Student: Here is the target, a Flavobacteriaceae toxin of the RelE/ParE family: MEYQIQVAKEAEKDLSIAICHYKISGLEREFIEDFLYQISYLKSNPHLFQIRYRNVRKLHFNVFNYSIHYLIKGNIVYILRILSHRQEYLNKPNALKK

And here is the starting nanobody: QVQLQESGGGLVQPGGSLRLSCSASGSNSTFPIMGWYRQALGKQRELVANITKTGYTDYIDSVKGRFTISRDNAKNMVYLQMNSLKPEDTAVYFCNADTFDYRDLENSNEYWGQGTQVTVSS

Folding the sequences together gives this model.
């Protein structure tokens, strides 16, 4: 059974920023391919990766130092953010950094 | 039918400034990413600067601090302010617009202008 994917507005913005960045070094195609691979994986296996912070799960890219932050409701996977490791650190509340 | 038209190129002495403009017509939507590329004689075209529709910008290292990309989404315009110009900045500069959509890569396209010559020479 396949899950439906919904990409939040903030995640679409994250993706655009990443593509804009990787166009500078000519790696935007590889970045997009890594993203689409992870999306395909989440359609079938969204429960295998858990980080228990307010029900948000995290799935790392294969090649790039990025992760998809998502949650599952019913048969829908909601893609919340697409962040690099540096962006994850800067966006965490201080209490959670400990 | 998307058409891009550059303007603002010319001949300038080292240390001078130029402002490039690009108008986009034939699209009802704001482009997700727009940018400026350049191609020097005998070299491959390289991205110089780009900008998202929400205002995120990035640049190659050799122009950081000297060049500033900006856009006006309402007018479908993108600009490149080039300061402290050097002979190595001499190239044809091309405007680029990307309709990238991860949900429909088959219909995603890049569009290019005809280019405007920038020459930095004493």

Where do they meet?

Tutor: Along the target's helical residues between E12 and L36, plus strand residue V7. The nanobody's CDR2 lies over target I17, C20 and H21, while CDR3 reaches E12, K23 and a hydrophobic patch around L15 and F35. Numbering is sequential along each chain, not an antibody scheme. Every structure and binding effect here is computed, not measured. Each step mutates the reference, our best design so far.

Student: Take I to F at position 51 and D to E at position 98. I51 grazes target C20, and D98 forms a salt bridge with target K23. Does the variant bind less or more avidly than the reference?

Tutor: Less avidly, by prediction. Both contacts survive, but the binder's E110 loses its own bridge to K23. The longer side chains may unsettle their neighbours.

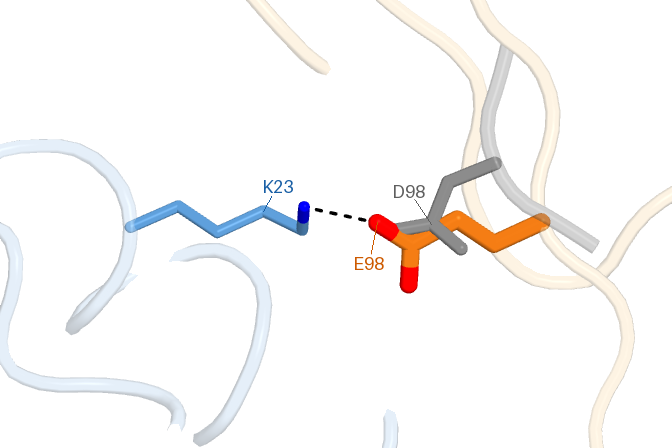
D to E at position 98 beside target K23, with the old side chain gray, the new orange and target residues blue. Each close-up shows one of several predicted models, with close polar atoms joined by dashes; the description keeps to bonds found in a majority of the models.

Student: Next come Y to L at position 102 and E to K at position 110. Y102 touches target V7, L15 and F35 and hydrogen-bonds to E12; E110 pairs with target K23. Does this outperform the reference?

Tutor: No, they are predicted to perform about alike, so the reference stays. L102 touches only target E12 and L15. K110 sits near the like charge of K23 but bridges to target E28, so losses and gains may cancel.

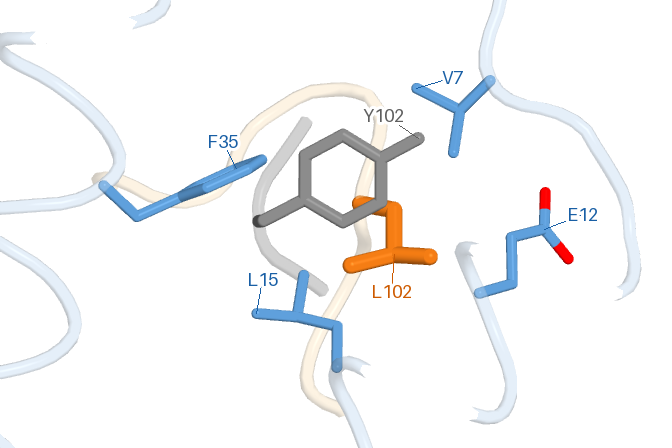
Y to L at position 102, with target V7, E12, L15 and F35.

Student: Would I regret ordering N to L at position 50 with F to P at position 100? N50 hydrogen-bonds to the backbone of target C20, and F100 rests against target I19 and I32.

Tutor: Probably; predicted binding gets far worse. No reliable pose emerges, so I can only reason from chemistry: leucine's side chain cannot make that bond, and proline may distort CDR3.

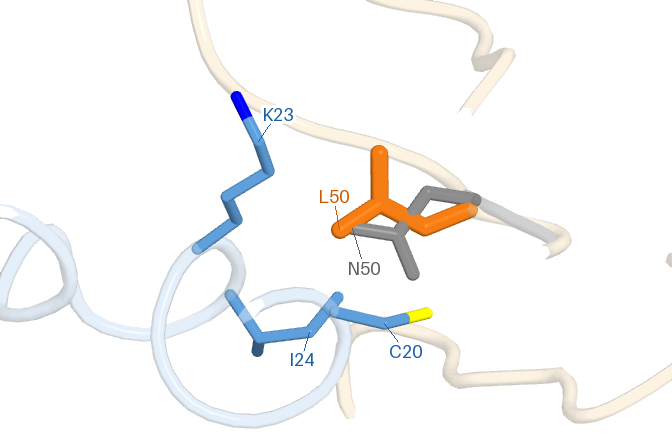
N to L at position 50, overlaid on the reference pose near target C20, K23 and I24.

Student: Consider I to H at position 33 and Y to M at position 102. I33 touches target I19, C20 and K23, and Y102 lies in the hydrophobic patch. Less or more avid?

Tutor: More avid in the prediction, making this the new reference. H33 hydrogen-bonds to target S16, including its backbone, and M102 covers V7, E12, L15 and F35. Binder L105 and E106 gain contacts with target F35 and L36, respectively. Either mutation could be responsible.

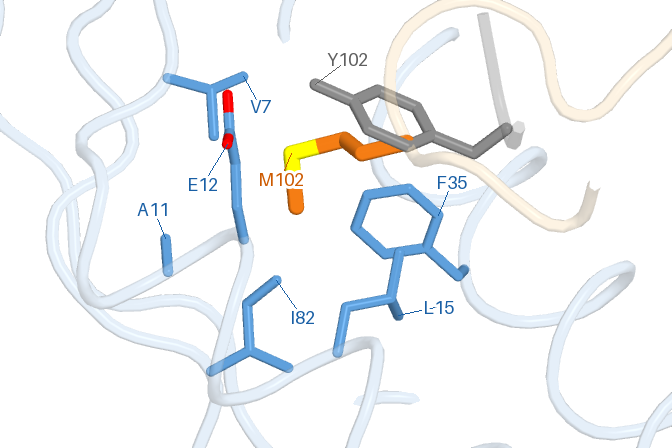
Y to M at position 102, with target V7, E12, L15 and F35.

Student: Does D to L at position 58 with L to V at position 105 outperform that? D58 hydrogen-bonds to target H21 and touches I24; L105 meets target I32, F35 and L36.

Tutor: No, it is predicted to underperform badly. L58 touches H21 and I24 without the bond, V105 reaches only L36, and binder N50 loses its bond to target C20. Both polar anchoring and hydrophobic cover seem to suffer.

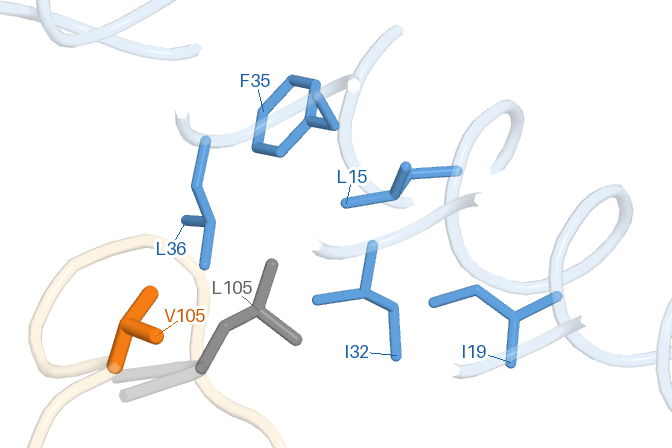
L to V at position 105, with target I32, F35 and L36.

Student: Would I regret P to Y at position 32 with N to E at position 96? The binder's P32 only brushes target S16, and N96 hydrogen-bonds to target K23.

Tutor: Probably; computed binding drops sharply. Yet Y32 bonds to the S16 backbone and E96 forms a salt bridge with K23. Binder F100 and L105 lose some contacts, but that hardly explains so large a drop.

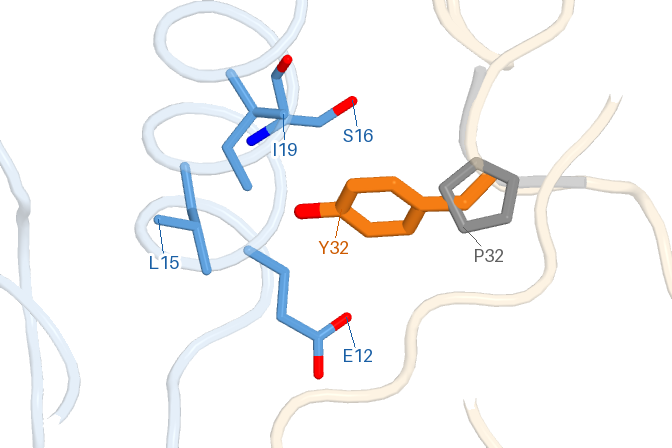
P to Y at position 32, with target E12, L15, S16 and I19.

Student: How about I to V at position 51 and L to D at position 105? I51 skims target C20, while L105 lies against target I32, F35 and L36. Less or more avid?

Tutor: Less avid, as modelled. V51 still skims C20, but D105 keeps only L36. A short, charged side chain probably suits this greasy surface poorly.

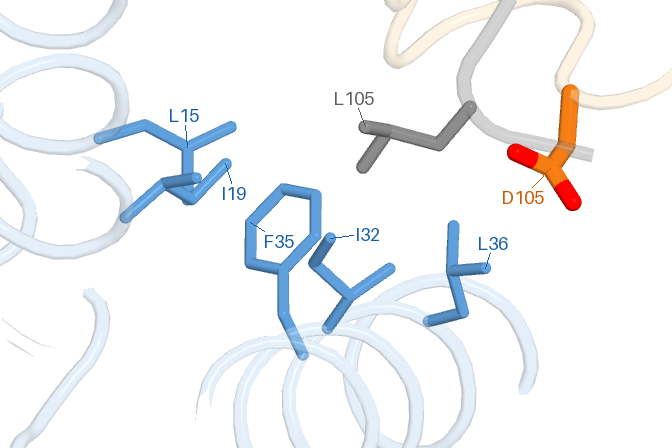
L to D at position 105, with target I32, F35 and L36.

Student: Now Y to I at position 56 and N to P at position 96. Y56 lies over target I17 and C20, and N96 bonds to target K23. Does this beat the reference?

Tutor: No, it is predicted to fall far short, with no dependable placement on the target. Losing the ring could matter, as could a proline disturbing the base of CDR3.

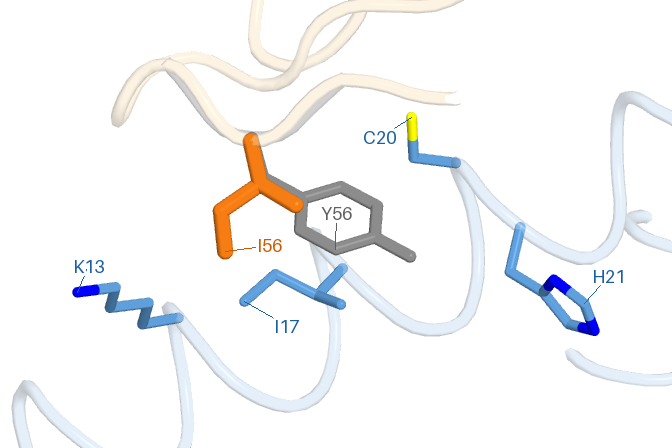
Y to I at position 56, overlaid on the reference pose near target I17, C20 and H21.

Student: Would I regret F to V at position 100 with M to W at position 102? F100 touches target I19, E28, R29 and I32; M102 touches target V7, E12, L15 and F35.

Tutor: No, predicted binding improves, and this becomes the reference. V100 merely grazes I32, but W102 spans V7, L15, F35 and L36 and hydrogen-bonds to E12. Indole offers both a broad hydrophobic face and a donor, and valine may leave it room, though their shares cannot be separated.

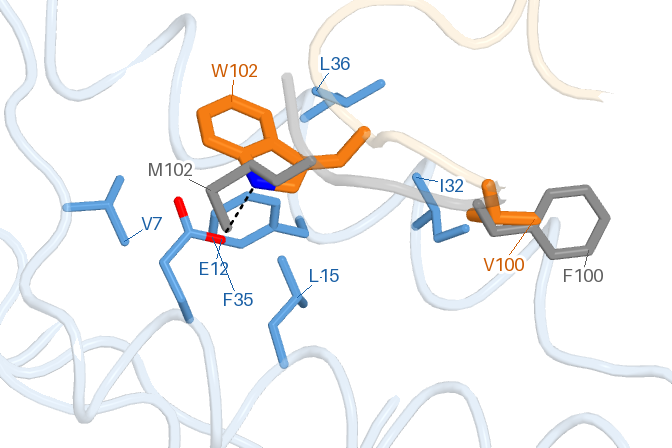
M to W at position 102 and F to V at position 100, the old binder overlaid on the new pose, with target V7, E12, L15, I32, F35 and L36.

Student: Take T to L at position 52 and Y to P at position 56. Both residues touch target C20, and Y56 also meets I17. Less or more avid?

Tutor: Far less avid, by prediction. L52 spreads over target S16, I17 and C20, while P56 keeps just I17. Binder H33 and N50 lose their bonds to the target backbone, suggesting that the loops sit differently on the helix.

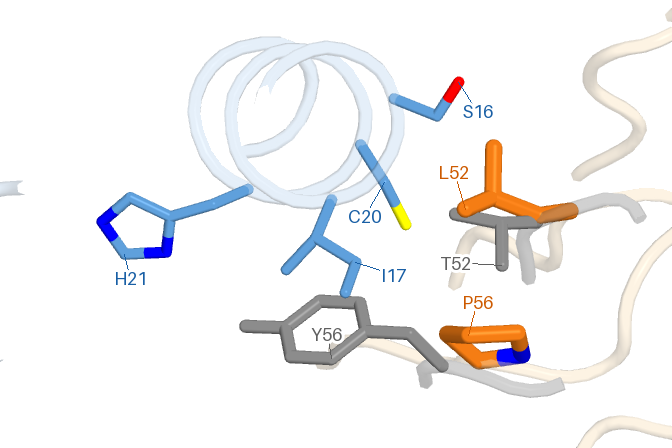
T to L at position 52 and Y to P at position 56, with target S16, I17, C20 and H21.

Student: Does N to Y at position 50 with Y to F at position 56 outperform the reference? N50 bonds to the target's C20 backbone, and Y56 covers I17 and C20.

Tutor: No, it underperforms heavily in the prediction. Y50 touches target C20, H21 and I24 and bonds to the H21 backbone instead. F56 retains only I17, and binder D58 loses its bond to H21. The bulk at 50 may displace its neighbours.

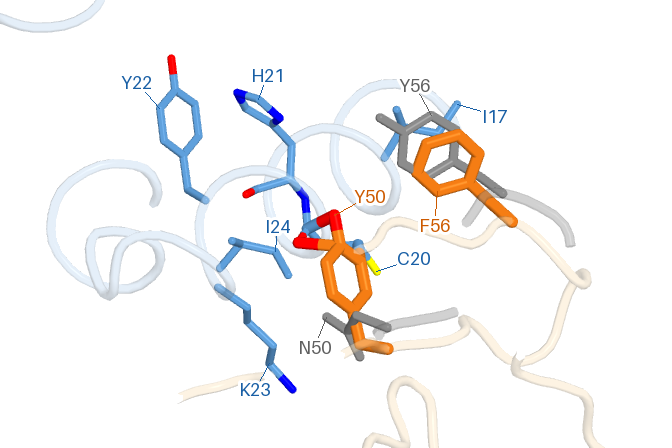
N to Y at position 50 and Y to F at position 56, with target I17, C20, H21 and I24.

Student: Would I regret Y to D at position 56 with R to S at position 103? Y56 meets target I17 and C20, and R103 forms a salt bridge with target E12.

Tutor: Probably; binding is expected to worsen. D56 touches only I17, and S103 makes no lasting contact. Losing either the ring or the charge pair could account for it.

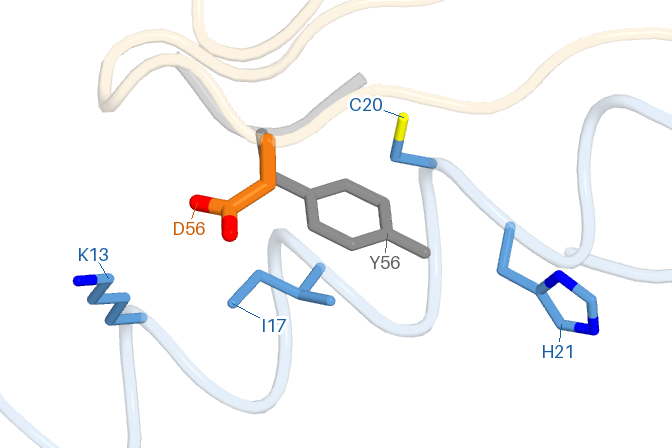
Y to D at position 56, with target K13, I17, C20 and H21.

Student: Next, D to Y at position 58 and D to I at position 98. These aspartates hold target H21 and K23, respectively. Less or more avid?

Tutor: The prediction is far less avid, and the complex has no trustworthy arrangement. Removing both carboxylates plausibly leaves those target residues short of polar partners.

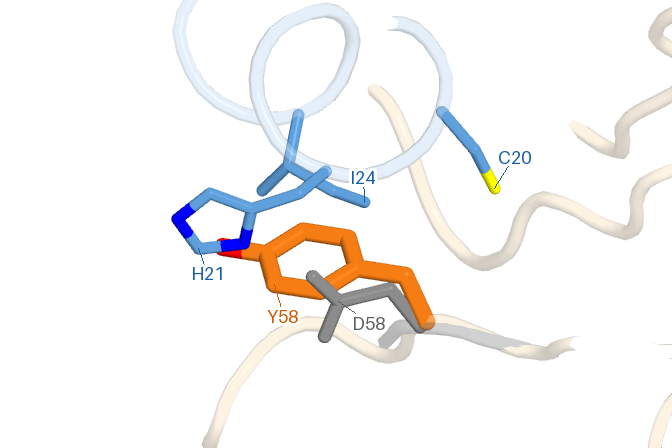
D to Y at position 58, overlaid on the reference pose near target C20, H21 and I24.

Student: Does N to L at position 50 with T to A at position 52 outperform the reference? Both touch target C20, and N50 bonds to its backbone.

Tutor: No, it is computed to do far worse. L50 touches target C20, K23 and I24, and A52 still meets C20. The wider hydrophobic contact apparently cannot replace the hydrogen bond, although losing threonine may contribute.

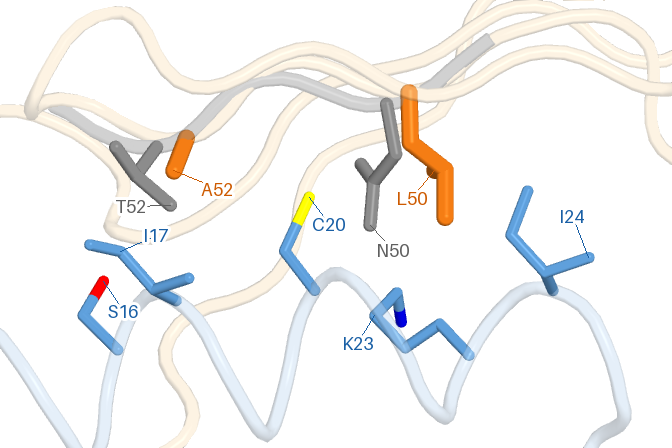
N to L at position 50 and T to A at position 52, with target S16, C20, K23 and I24.

Student: Would I regret Y to R at position 56 with L to Y at position 105? Y56 covers target I17 and C20, and L105 now touches target I32.

Tutor: Probably; modelled binding gets much worse. R56 keeps only I17, while Y105 meets target R29 as well as I32. Uncovering C20 may cost something, but the contacts leave the size unexplained.

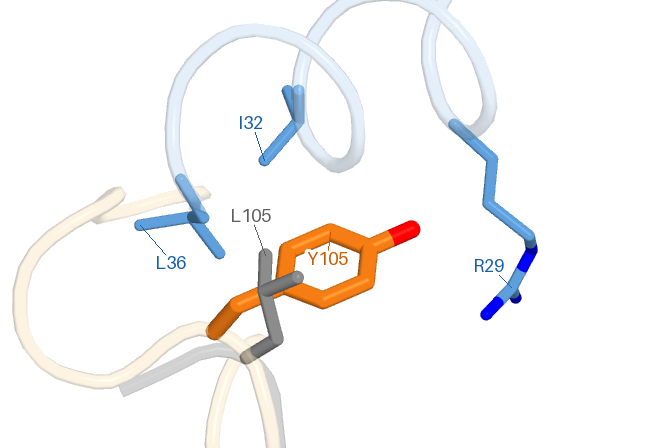
L to Y at position 105, with target R29, I32 and L36.

Student: What about N to L at position 50 together with Y to R at position 56, the residues bonded to target C20 and lying over I17 and C20? Less or more avid?

Tutor: Far less avid, as predicted. L50 touches C20 without bonding. R56 turns to a salt bridge with target E10, close to the like charge of K13. That bridge seems a poor trade for the hold around C20.

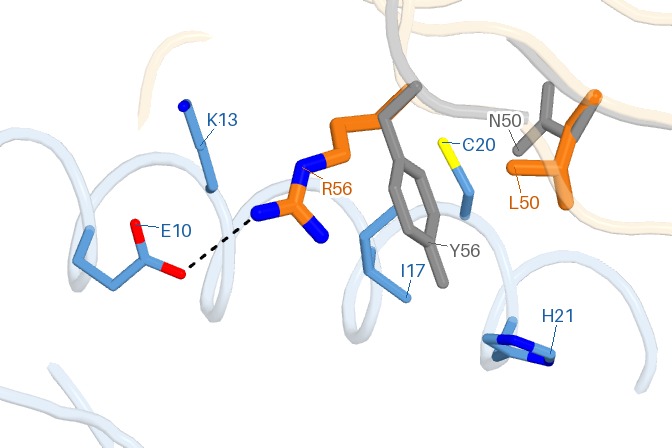
Y to R at position 56 and N to L at position 50, the old binder overlaid on the new pose, with target E10, K13, I17 and C20.

Student: Consider H to L at position 33 and E to Q at position 110. H33 bonds to target S16 and touches I19 and C20; E110 bridges to target K23. Does this outperform the reference?

Tutor: Yes, it is predicted to, and it becomes the reference. L33 touches only C20, and Q110 hydrogen-bonds to K23. Binder N96 regains its bond to K23, and V100 meets target I19. Perhaps the S16 bonds are dispensable and K23 needs no acid beyond D98.

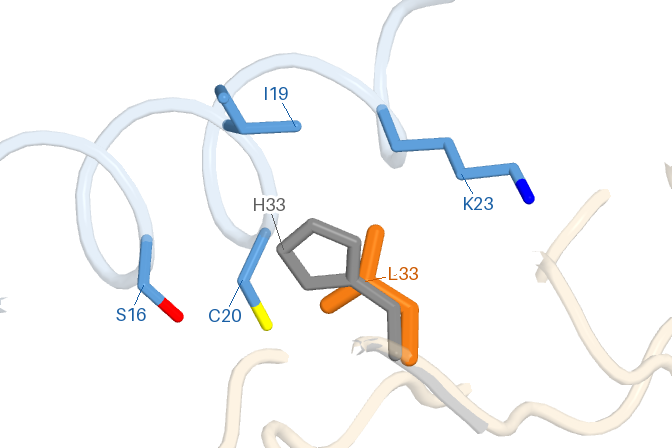
H to L at position 33, with target S16, I19, C20 and K23.

Student: Would I regret V to F at position 100 with W to Y at position 102? V100 touches target I19; W102 covers target V7, L15, F35 and L36 and bonds to E12.

Tutor: Probably; predicted binding falls steeply. F100 adds target I32 and Y102 keeps the E12 bond, but it misses L36, and binder N96 and Q110 both release K23. CDR3 seems to seat better with valine and tryptophan together.

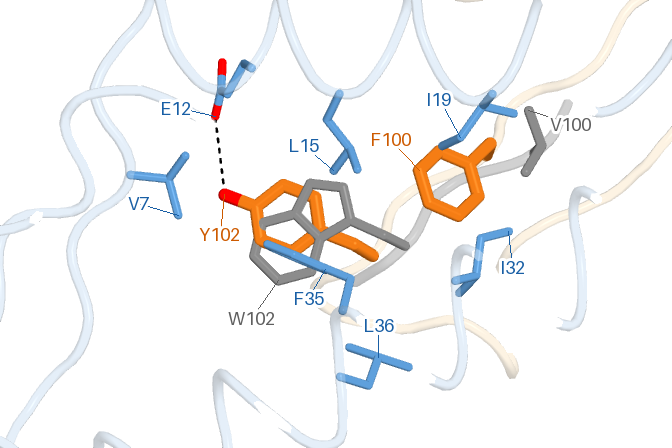
W to Y at position 102 and V to F at position 100, with target V7, E12, L15, I19, I32, F35 and L36.

Student: Which design comes out best overall?

Tutor: The one carrying L33, V100, W102 and Q110: QVQLQESGGGLVQPGGSLRLSCSASGSNSTFPLMGWYRQALGKQRELVANITKTGYTDYIDSVKGRFTISRDNAKNMVYLQMNSLKPEDTAVYFCNADTVDWRDLENSNQYWGQGTQVTVSS

Its modelled interface is confident, and its predicted binding is far better than the start's.

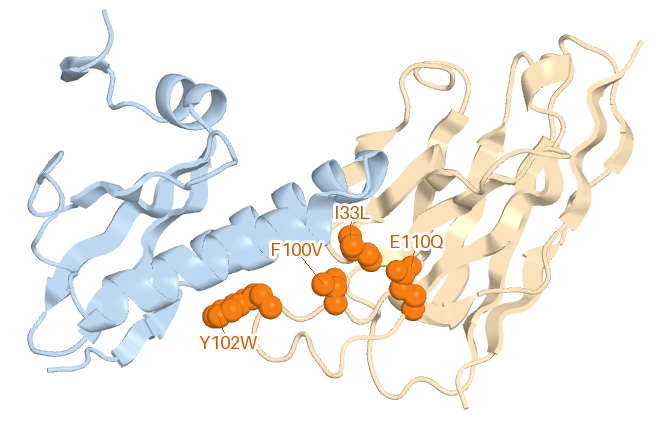
The final complex, with the target pale blue, the binder pale orange and side chains that differ from the start as orange spheres.

Student: So what does this target want from a binder?

Tutor: Mutations always come in pairs here, so single-position lessons are inferences. The predictions favor a large aromatic donor, W102, over target V7, L15, F35 and L36, with a small V100 and hydrophobic L105 nearby. They favor R103 against target E12, and D98 with the neutral amides N96 and Q110 around target K23. Along the helix, they favor N50 bonding to the target's C20 backbone, L33 and T52 beside it, Y56 over I17 and C20, and D58 bonding to H21. Avoid prolines at these interface positions, replacing Y56, or swapping the polar anchors at 50, 58 and 98 for hydrophobic bulk, even when that adds contacts.